The target is a DUF86 domain-containing protein from Pseudomonadota.

Target sequence: MSTDRAPAHLADMLGFSEELQSLVVGLSPTEFQSQRVLCLAVEKLFINLGEAAARMGDSNVQFPQIPWRQIIGLRNILAHGYEQVAHEILYQTIVQELPALSESLRVALQVRVHGSTVSGSL

Starting minibinder sequence: GDLEQVLEAVREYVKELKEEYELSEEDAARLLRLADRVARALYDGYLEFAEANGLGPEHDDEMVTLLTAMAKKTVRALAAKFAREAAAQ

Modelled complex:
């Protein structure tokens, strides 16, 4: 019986990354920054993303292409009440970085799920 | 409750968008799942906003209206994106 939680954490990260990208689709940076409820939703999702990343623990070494330190670091900044971490920076992170992160997460999830089941310990 | 009202309105809107954008069954299901997550994320953002501004339950009708409008805008943008992606394949 497998107790590997890494697939669940990767799936959570992918979901949060997709939610973040969805929340800004079709918005300019100014439009995003002007909507306080939206900005707060984005901050909370980045915190959730970083929490899932932290839960990967030592399993994260298998996927060095994922910027674990930056993801977890952003969560730490946001969780300590620095909501004024420039919403512009959050917006740019979403539009510039999250598409590639989602692709890396899809690949990582596929590798971790199928690699675990193909190991021959049936 | 209030979250369920938003979710129902958004889910109904996804059905309309499926027809409007001629989304495949697969893309419509994907949109529905993402719409649900988007609405929940916006609700969480509202709860934090309400706490910070001292908004009580007298604002619940305004909240449902606001969150529904925000979610519909996002879900429409997603539907358009899915349709563009399908056309590019």
């Amino acid at each position: 019986m497998s107790t590997d939680r890494a697939p669940a954490h990767l799936a959570d990260m992918l979901g949060f990354s997709e939610e973040l990208q969805s929340l800004v689709v079709g918005l300019s940076p100014t439009e995003f920054q002007s909507q306080r409820v939206l900005c707060l939703a984005v901050e909370k999702l980045f915190i959730n993303l970083g929490e899932a990343a932290a839960r990967m623990g030592d399993s994260n070494v298998q996927f060095p292409q994922i910027p674990w330190r930056q993801i977890i670091g952003l969560r730490n900044i946001l969780a300590h009440g620095y909501e004024q971490v420039a919403h512009e920076i959050l917006y740019q992170t979403i539009v510039q970085e999250l598409p590639a992160l989602s692709e890396s997460l899809r690949v990582a999830l596929q590798v971790r799920v199928h690699g675990s089941t193909v190991s021959g310990s049936l | 409750g209030d979250l369920e009202q938003v979710l129902e309105a958004v889910r109904e809107y996804v059905k309309e968008l499926k027809e409007e954008y001629e989304l495949s069954e697969e893309d419509a299901a994907r949109l529905l799942r993402l719409a649900d997550r988007v609405a929940r994320a916006l609700y969480d953002g509202y709860l934090e906003f309400a706490e910070a501004n001292g908004l009580g339950p007298e604002h619940d009708d305004e909240m449902v209206t606001l969150l529904t409008a925000m979610a519909k805008k996002t879900v429409r943008a997603l539907a358009a994106k899915f349709a563009r992606e399908a056309a590019a394949q």

All structures and binding effects described here are computed, not measured.

## Design 1: Thr74Arg

Thr74Arg is predicted to impair binding severely. In the starting binder, Thr74 sits on helix 3 and only grazes the target's Ser22 and Leu23. With arginine there, the binder has no reliable placement on the target. A long, charged side chain may be hard to accommodate in this setting, but there are no new contacts to check that against. The starting design remains the current lead.

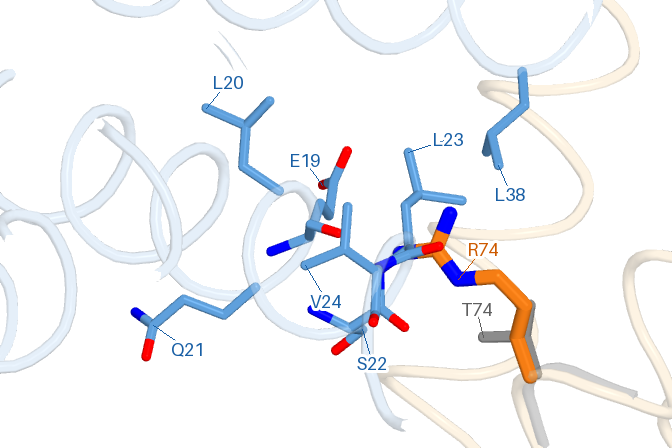
Thr74Arg overlaid on the starting pose, with the old side chain in gray, the new one in orange and target residues, including Ser22, Leu23 and Val24, in blue. Only one of the repeated predictions is pictured each time, with dashes for its possible hydrogen bonds; some don't hold up in repeat predictions, and the text doesn't count them.

## Design 2: Phe49Tyr+Thr74Arg

With Phe49Tyr+Thr74Arg, predicted affinity rises sharply. On helix 2, Tyr49 lies against the target's Arg36, Val37 and Leu40, just as phenylalanine does. Arg74 reaches well beyond threonine, resting on the target's Leu23 and Leu27 and hydrogen bonding to the backbone of Val25. Arginine suits such a spot because its hydrocarbon stem can cover leucines while its tip donates hydrogen bonds. Binder Arg30 also ends up near target Arg106, a potentially repulsive pairing.

Only the hydroxyl of Tyr49 separates this design from the previous one, so it matters greatly when Arg74 is present, though the contacts do not show why. Both replacements carry forward in the current lead.

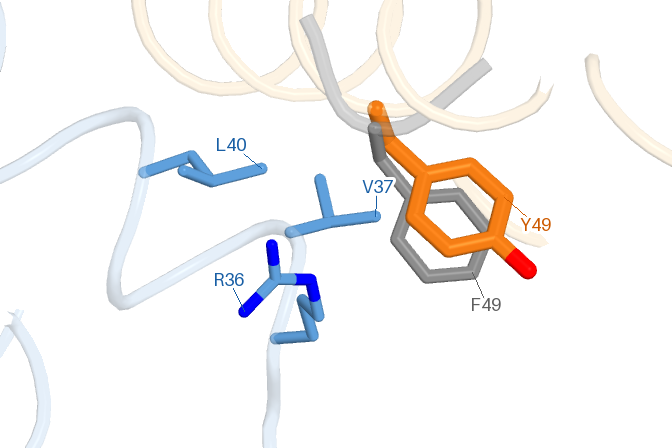
Phe49Tyr beside target residues Arg36, Val37 and Leu40.

## Design 3: Arg37Gln+Glu51Asp

The modelled interaction gets much weaker with Arg37Gln+Glu51Asp, and no convincing complex forms. In the current lead, Arg37 on helix 2 lies against the target's Gly15 and Glu19 and makes a salt bridge with the latter, which neutral glutamine cannot do. Binder Glu51, on the same helix, has no lasting target contact. The lost charge pair is thus the likelier cause, although the two replacements are not separated.

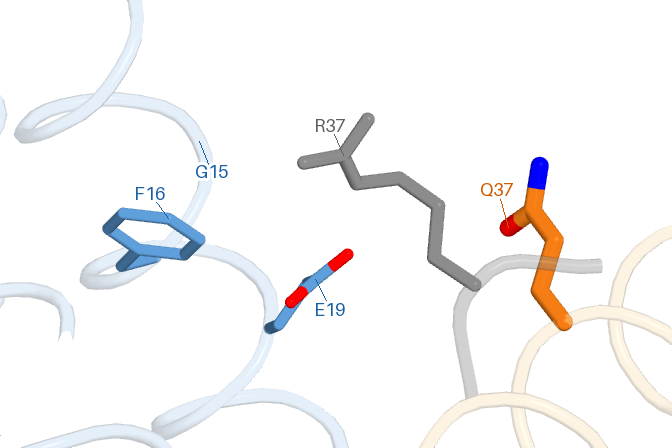
Arg37Gln with the target's Gly15, Phe16 and Glu19.

## Design 4: Arg37Gln+Arg74Leu

Arg37Gln+Arg74Leu underperforms the current lead in silico by a wide margin, leaving the binder's position uncertain. Glutamine gives up the salt bridge to target Glu19. Leucine could in principle cover the target's Leu23 and Leu27, but its side chain cannot hydrogen bond to the Val25 backbone. Either loss, or both, could be responsible.

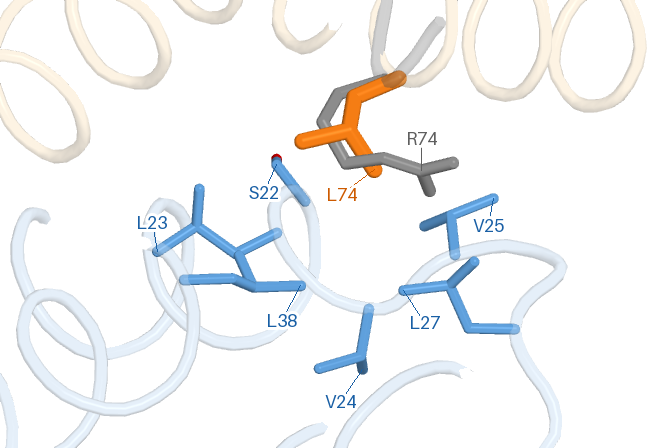
Arg74Leu overlaid on the current lead's pose, near target Leu23, Val25 and Leu27.

## Design 5: Tyr46Phe+Arg74Leu

Predicted affinity falls steeply for Tyr46Phe+Arg74Leu. Tyr46 on helix 2 normally rests against target Val37, and phenylalanine keeps its ring while dropping its hydroxyl. Leu74 again removes the hydrogen bond to the target's backbone. No dependable binding mode emerges even with binder Arg37 intact, suggesting that its salt bridge cannot make up for these two changes.

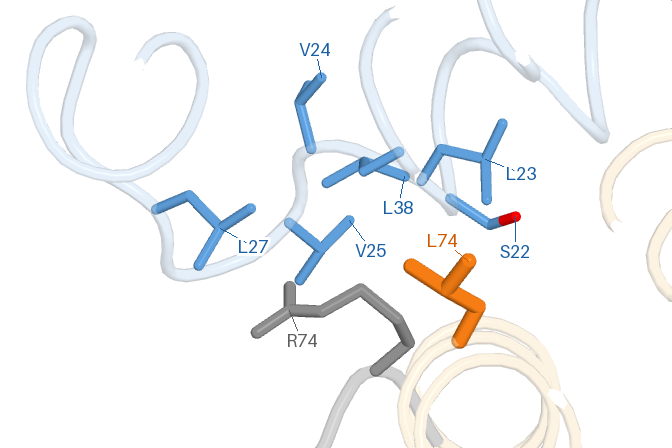
Arg74Leu among target residues including Ser22, Leu23, Val25 and Leu27.

## Design 6: Arg37Gln+Ala77Asp

Arg37Gln+Ala77Asp is predicted to be strongly deleterious, with no well-defined complex. Ala77 on helix 3 sits against Val25 in a target loop. Aspartate would bring a charge to that nonpolar contact, where shedding water is costly. Since the salt bridge to target Glu19 goes too, the blame cannot be assigned to one replacement.

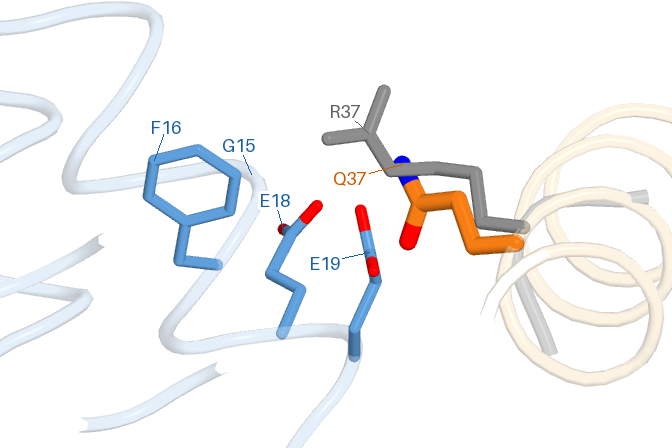
Arg37Gln superimposed on the current lead's pose, with target Gly15, Phe16, Glu18 and Glu19.

## Design 7: Thr65Arg

Thr65Arg is predicted to be neutral. Neither threonine nor arginine at this helix 3 position makes a persistent contact with the target, which probably explains why the extra size and charge are tolerated. The current lead keeps Thr65.

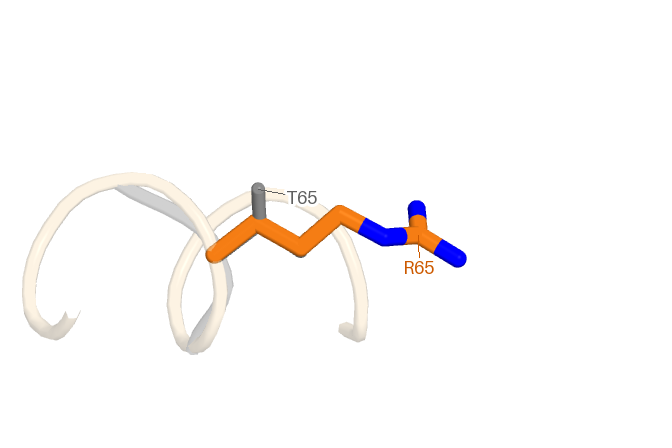
Thr65Arg, with no target residue near enough to be drawn.

## Design 8: Leu78Arg+Lys81Leu

Leu78Arg+Lys81Leu makes the modelled interaction far weaker. In the current lead, both helix 3 residues touch target Val25, and Leu78 also meets Ser22. The variant cannot be placed with any certainty. Trading a compact hydrophobic side chain for a long, charged one at position 78 plausibly spoils the fit around the valine, although the loss of Lys81 may contribute.

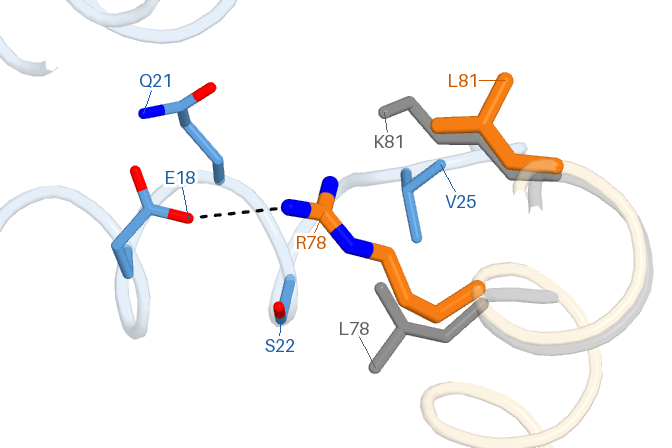
Leu78Arg+Lys81Leu with the target's Glu18, Gln21, Ser22 and Val25.

## Design 9: Met70Phe+Ala77Ile

Met70Phe+Ala77Ile is predicted to impair binding greatly, and the binder finds no settled position. On helix 3, flexible Met70 fits against the target's Val37 and Leu38, while little Ala77 meets Val25. Both replacements remain hydrophobic, so shape is the likely problem: a rigid ring and a branched side chain may need more room than these sites offer.

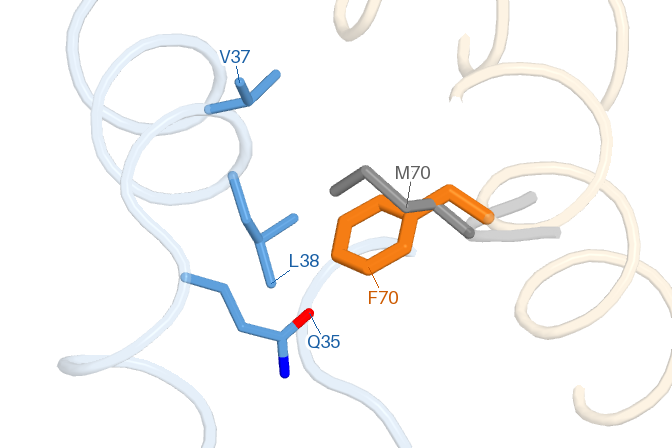
Met70Phe next to target Gln35, Val37 and Leu38.

## Design 10: Asp2Pro

Asp2Pro outperforms the current lead in silico. Position 2 lies at the start of helix 1, and neither residue there has a stable target contact. Elsewhere, binder Arg30 is no longer close to the like-charged target Arg106, and binder Lys81 loses its contact with target Val25. Proline is often comfortable at the beginning of a helix, and less repulsion could help, but the contacts offer no direct explanation. Pro2 joins Tyr49 and Arg74 in the current lead.

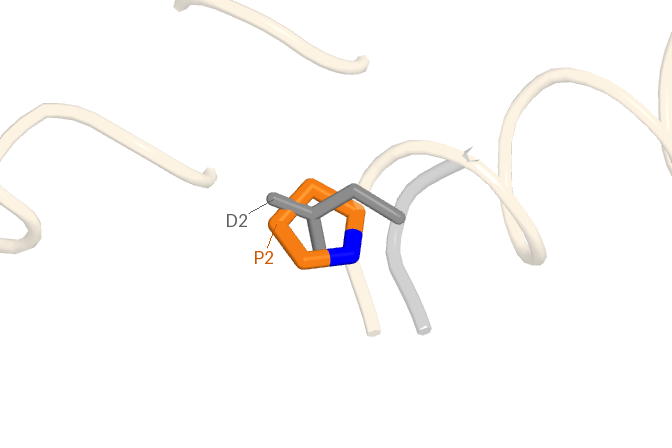
Asp2Pro, with no target residue close enough to show.

## Design 11: Arg37Glu+Arg74Met

With Arg37Glu+Arg74Met, predicted affinity falls a long way, and no credible bound arrangement remains. Glu37 would face target Glu19 with the same charge, turning attraction into repulsion. Met74 resembles arginine's stem but lacks the tip that bonds to the backbone of target Val25. Both changes could plausibly contribute.

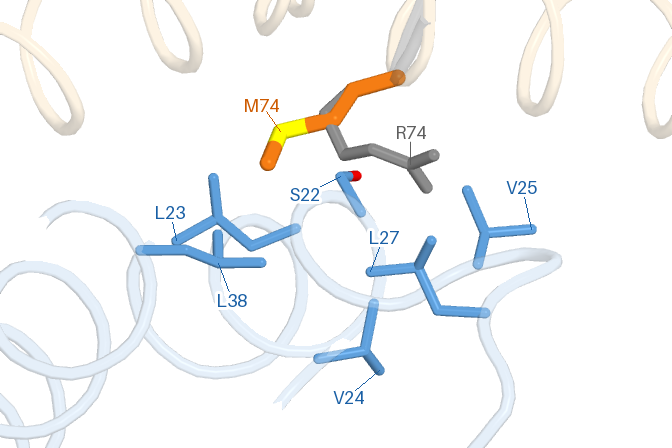
Arg74Met laid over the current lead's pose, near target Leu23, Val25 and Leu27.

## Design 12: Gly45Val+Arg74Ile

Gly45Val+Arg74Ile underperforms badly in silico and yields no trustworthy complex. Gly45 on helix 2 only brushes the target's Val37, Leu40 and Ala41, and valine may crowd that space more than fill it. Isoleucine at position 74 also forfeits the hydrogen bond to target Val25, so the effect of Val45 itself stays unresolved.

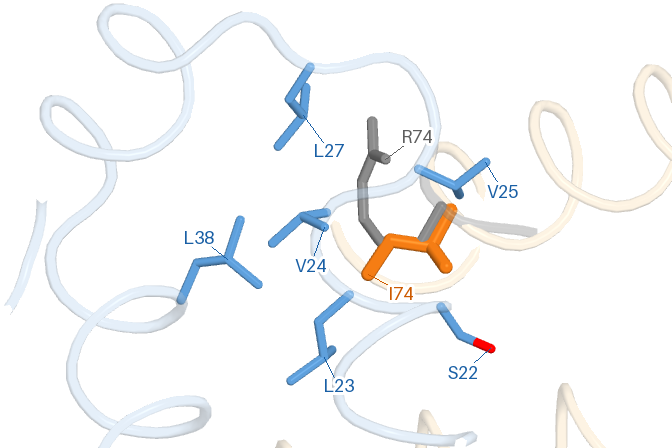
Arg74Ile with target residues including Leu23, Val25, Leu27 and Leu38.

## Design 13: Glu48Arg+Leu78Arg

The pair Glu48Arg+Leu78Arg is predicted to be highly deleterious. In the current lead, Glu48 on helix 2 leans on target Leu40, and Leu78 covers target Ser22 and Val25. The variant has no clear placement. It shares Leu78Arg with design 8, which fits a preference for a nonpolar residue there, but each time a second replacement clouds the picture.

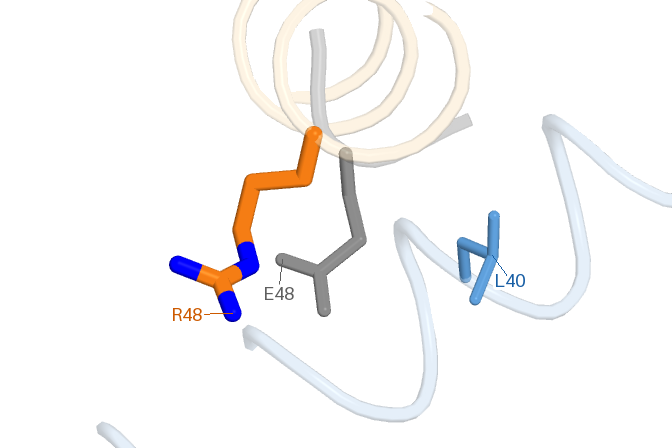
Glu48Arg overlaid on the current lead's pose beside target Leu40.

## Design 14: Tyr46Phe+Ala77Ile

The modelled interaction gets much weaker with Tyr46Phe+Ala77Ile. Phe46 still meets target Val37, and Ile77 still meets target Val25. The losses appear elsewhere: binder Leu42 parts from target Leu38, and binder Met70 from target Val37. The added bulk at 77, the missing hydroxyl at 46, or both may shift the helices enough to loosen the hydrophobic fit.

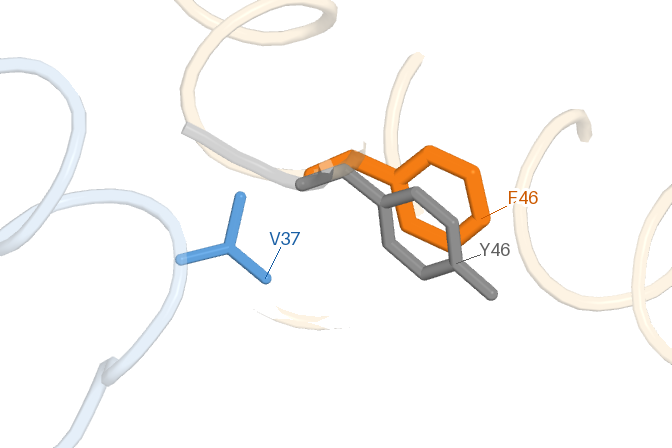
Tyr46Phe beside the target's Val37.

## Design 15: Arg37His

Arg37His alone is predicted to impair binding severely. Histidine still touches target Glu19 and hydrogen bonds to it, but arginine's salt bridge and its contact with target Gly15 are gone. This single replacement isolates position 37, and it suggests that a shorter, mostly neutral side chain cannot stand in for arginine's reach and charge.

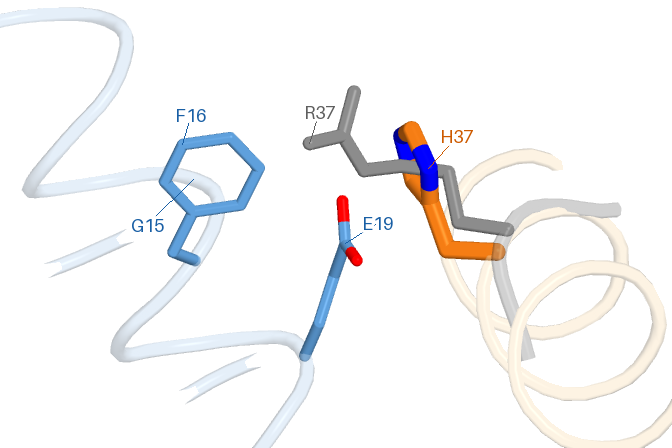
Arg37His with target Gly15, Phe16 and Glu19.

## Design 16: Leu66Tyr

Leu66Tyr leaves predicted affinity about the same. On helix 3, Leu66 only skims target Val37, whereas tyrosine settles against it. Meanwhile, target Val25 regains contact with binder Lys81 and loses it with Leu78. These shifts may cancel out, and the replacement is not carried forward.

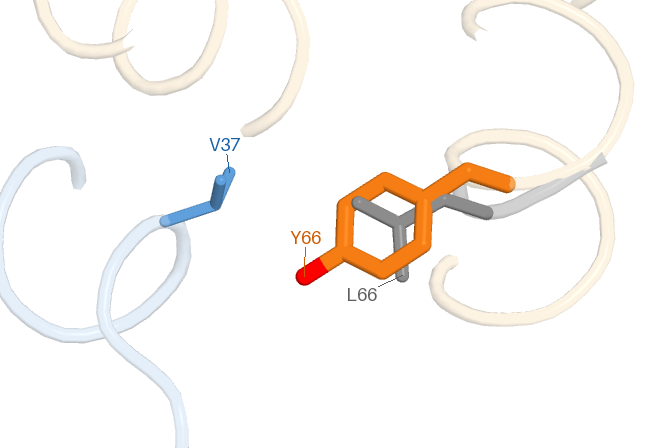
Leu66Tyr next to the target's Val37.

## What this target wants from a binder

The best design overall is design 10, which carries Asp2Pro+Phe49Tyr+Thr74Arg. It far outperforms the starting binder in silico, and its interface is predicted with confidence.

Final sequence: GPLEQVLEAVREYVKELKEEYELSEEDAARLLRLADRVARALYDGYLEYAEANGLGPEHDDEMVTLLTAMAKKRVRALAAKFAREAAAQ

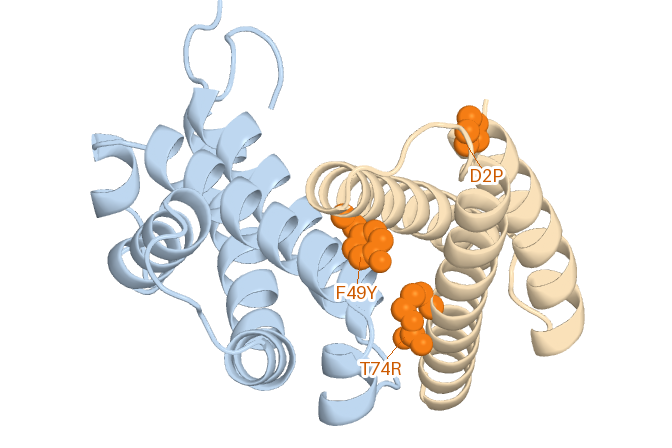
The final complex, with the target in pale blue, the binder in pale orange and the side chains of Asp2Pro+Phe49Tyr+Thr74Arg as orange spheres.

The predictions favor a largely hydrophobic face on binder helices 2 and 3, secured by two arginines. Position 37 calls for a long, positive side chain to pair with target Glu19. Arg74 covers target Leu23 and Leu27 and bonds to the Val25 backbone, but it is favored with Tyr49 and not with Phe49, so the two are best kept together.

Binder Leu42, Tyr46, Glu48, Tyr49 and Met70 cover the target surface around Leu23, Val37, Leu38 and Leu40, while small Ala77 and nonpolar Leu78 fit against target Val25. Away from the interface, proline is favored at position 2, and the replacements at 65 and 66 make little predicted difference.

The clearest thing to avoid is losing the charge and reach of Arg37. On the less certain evidence of paired replacements, the predictions also disfavor purely nonpolar residues at 74, bulk or charge at 77, arginine at 48 or 78, phenylalanine at 46 or 70, and valine at 45.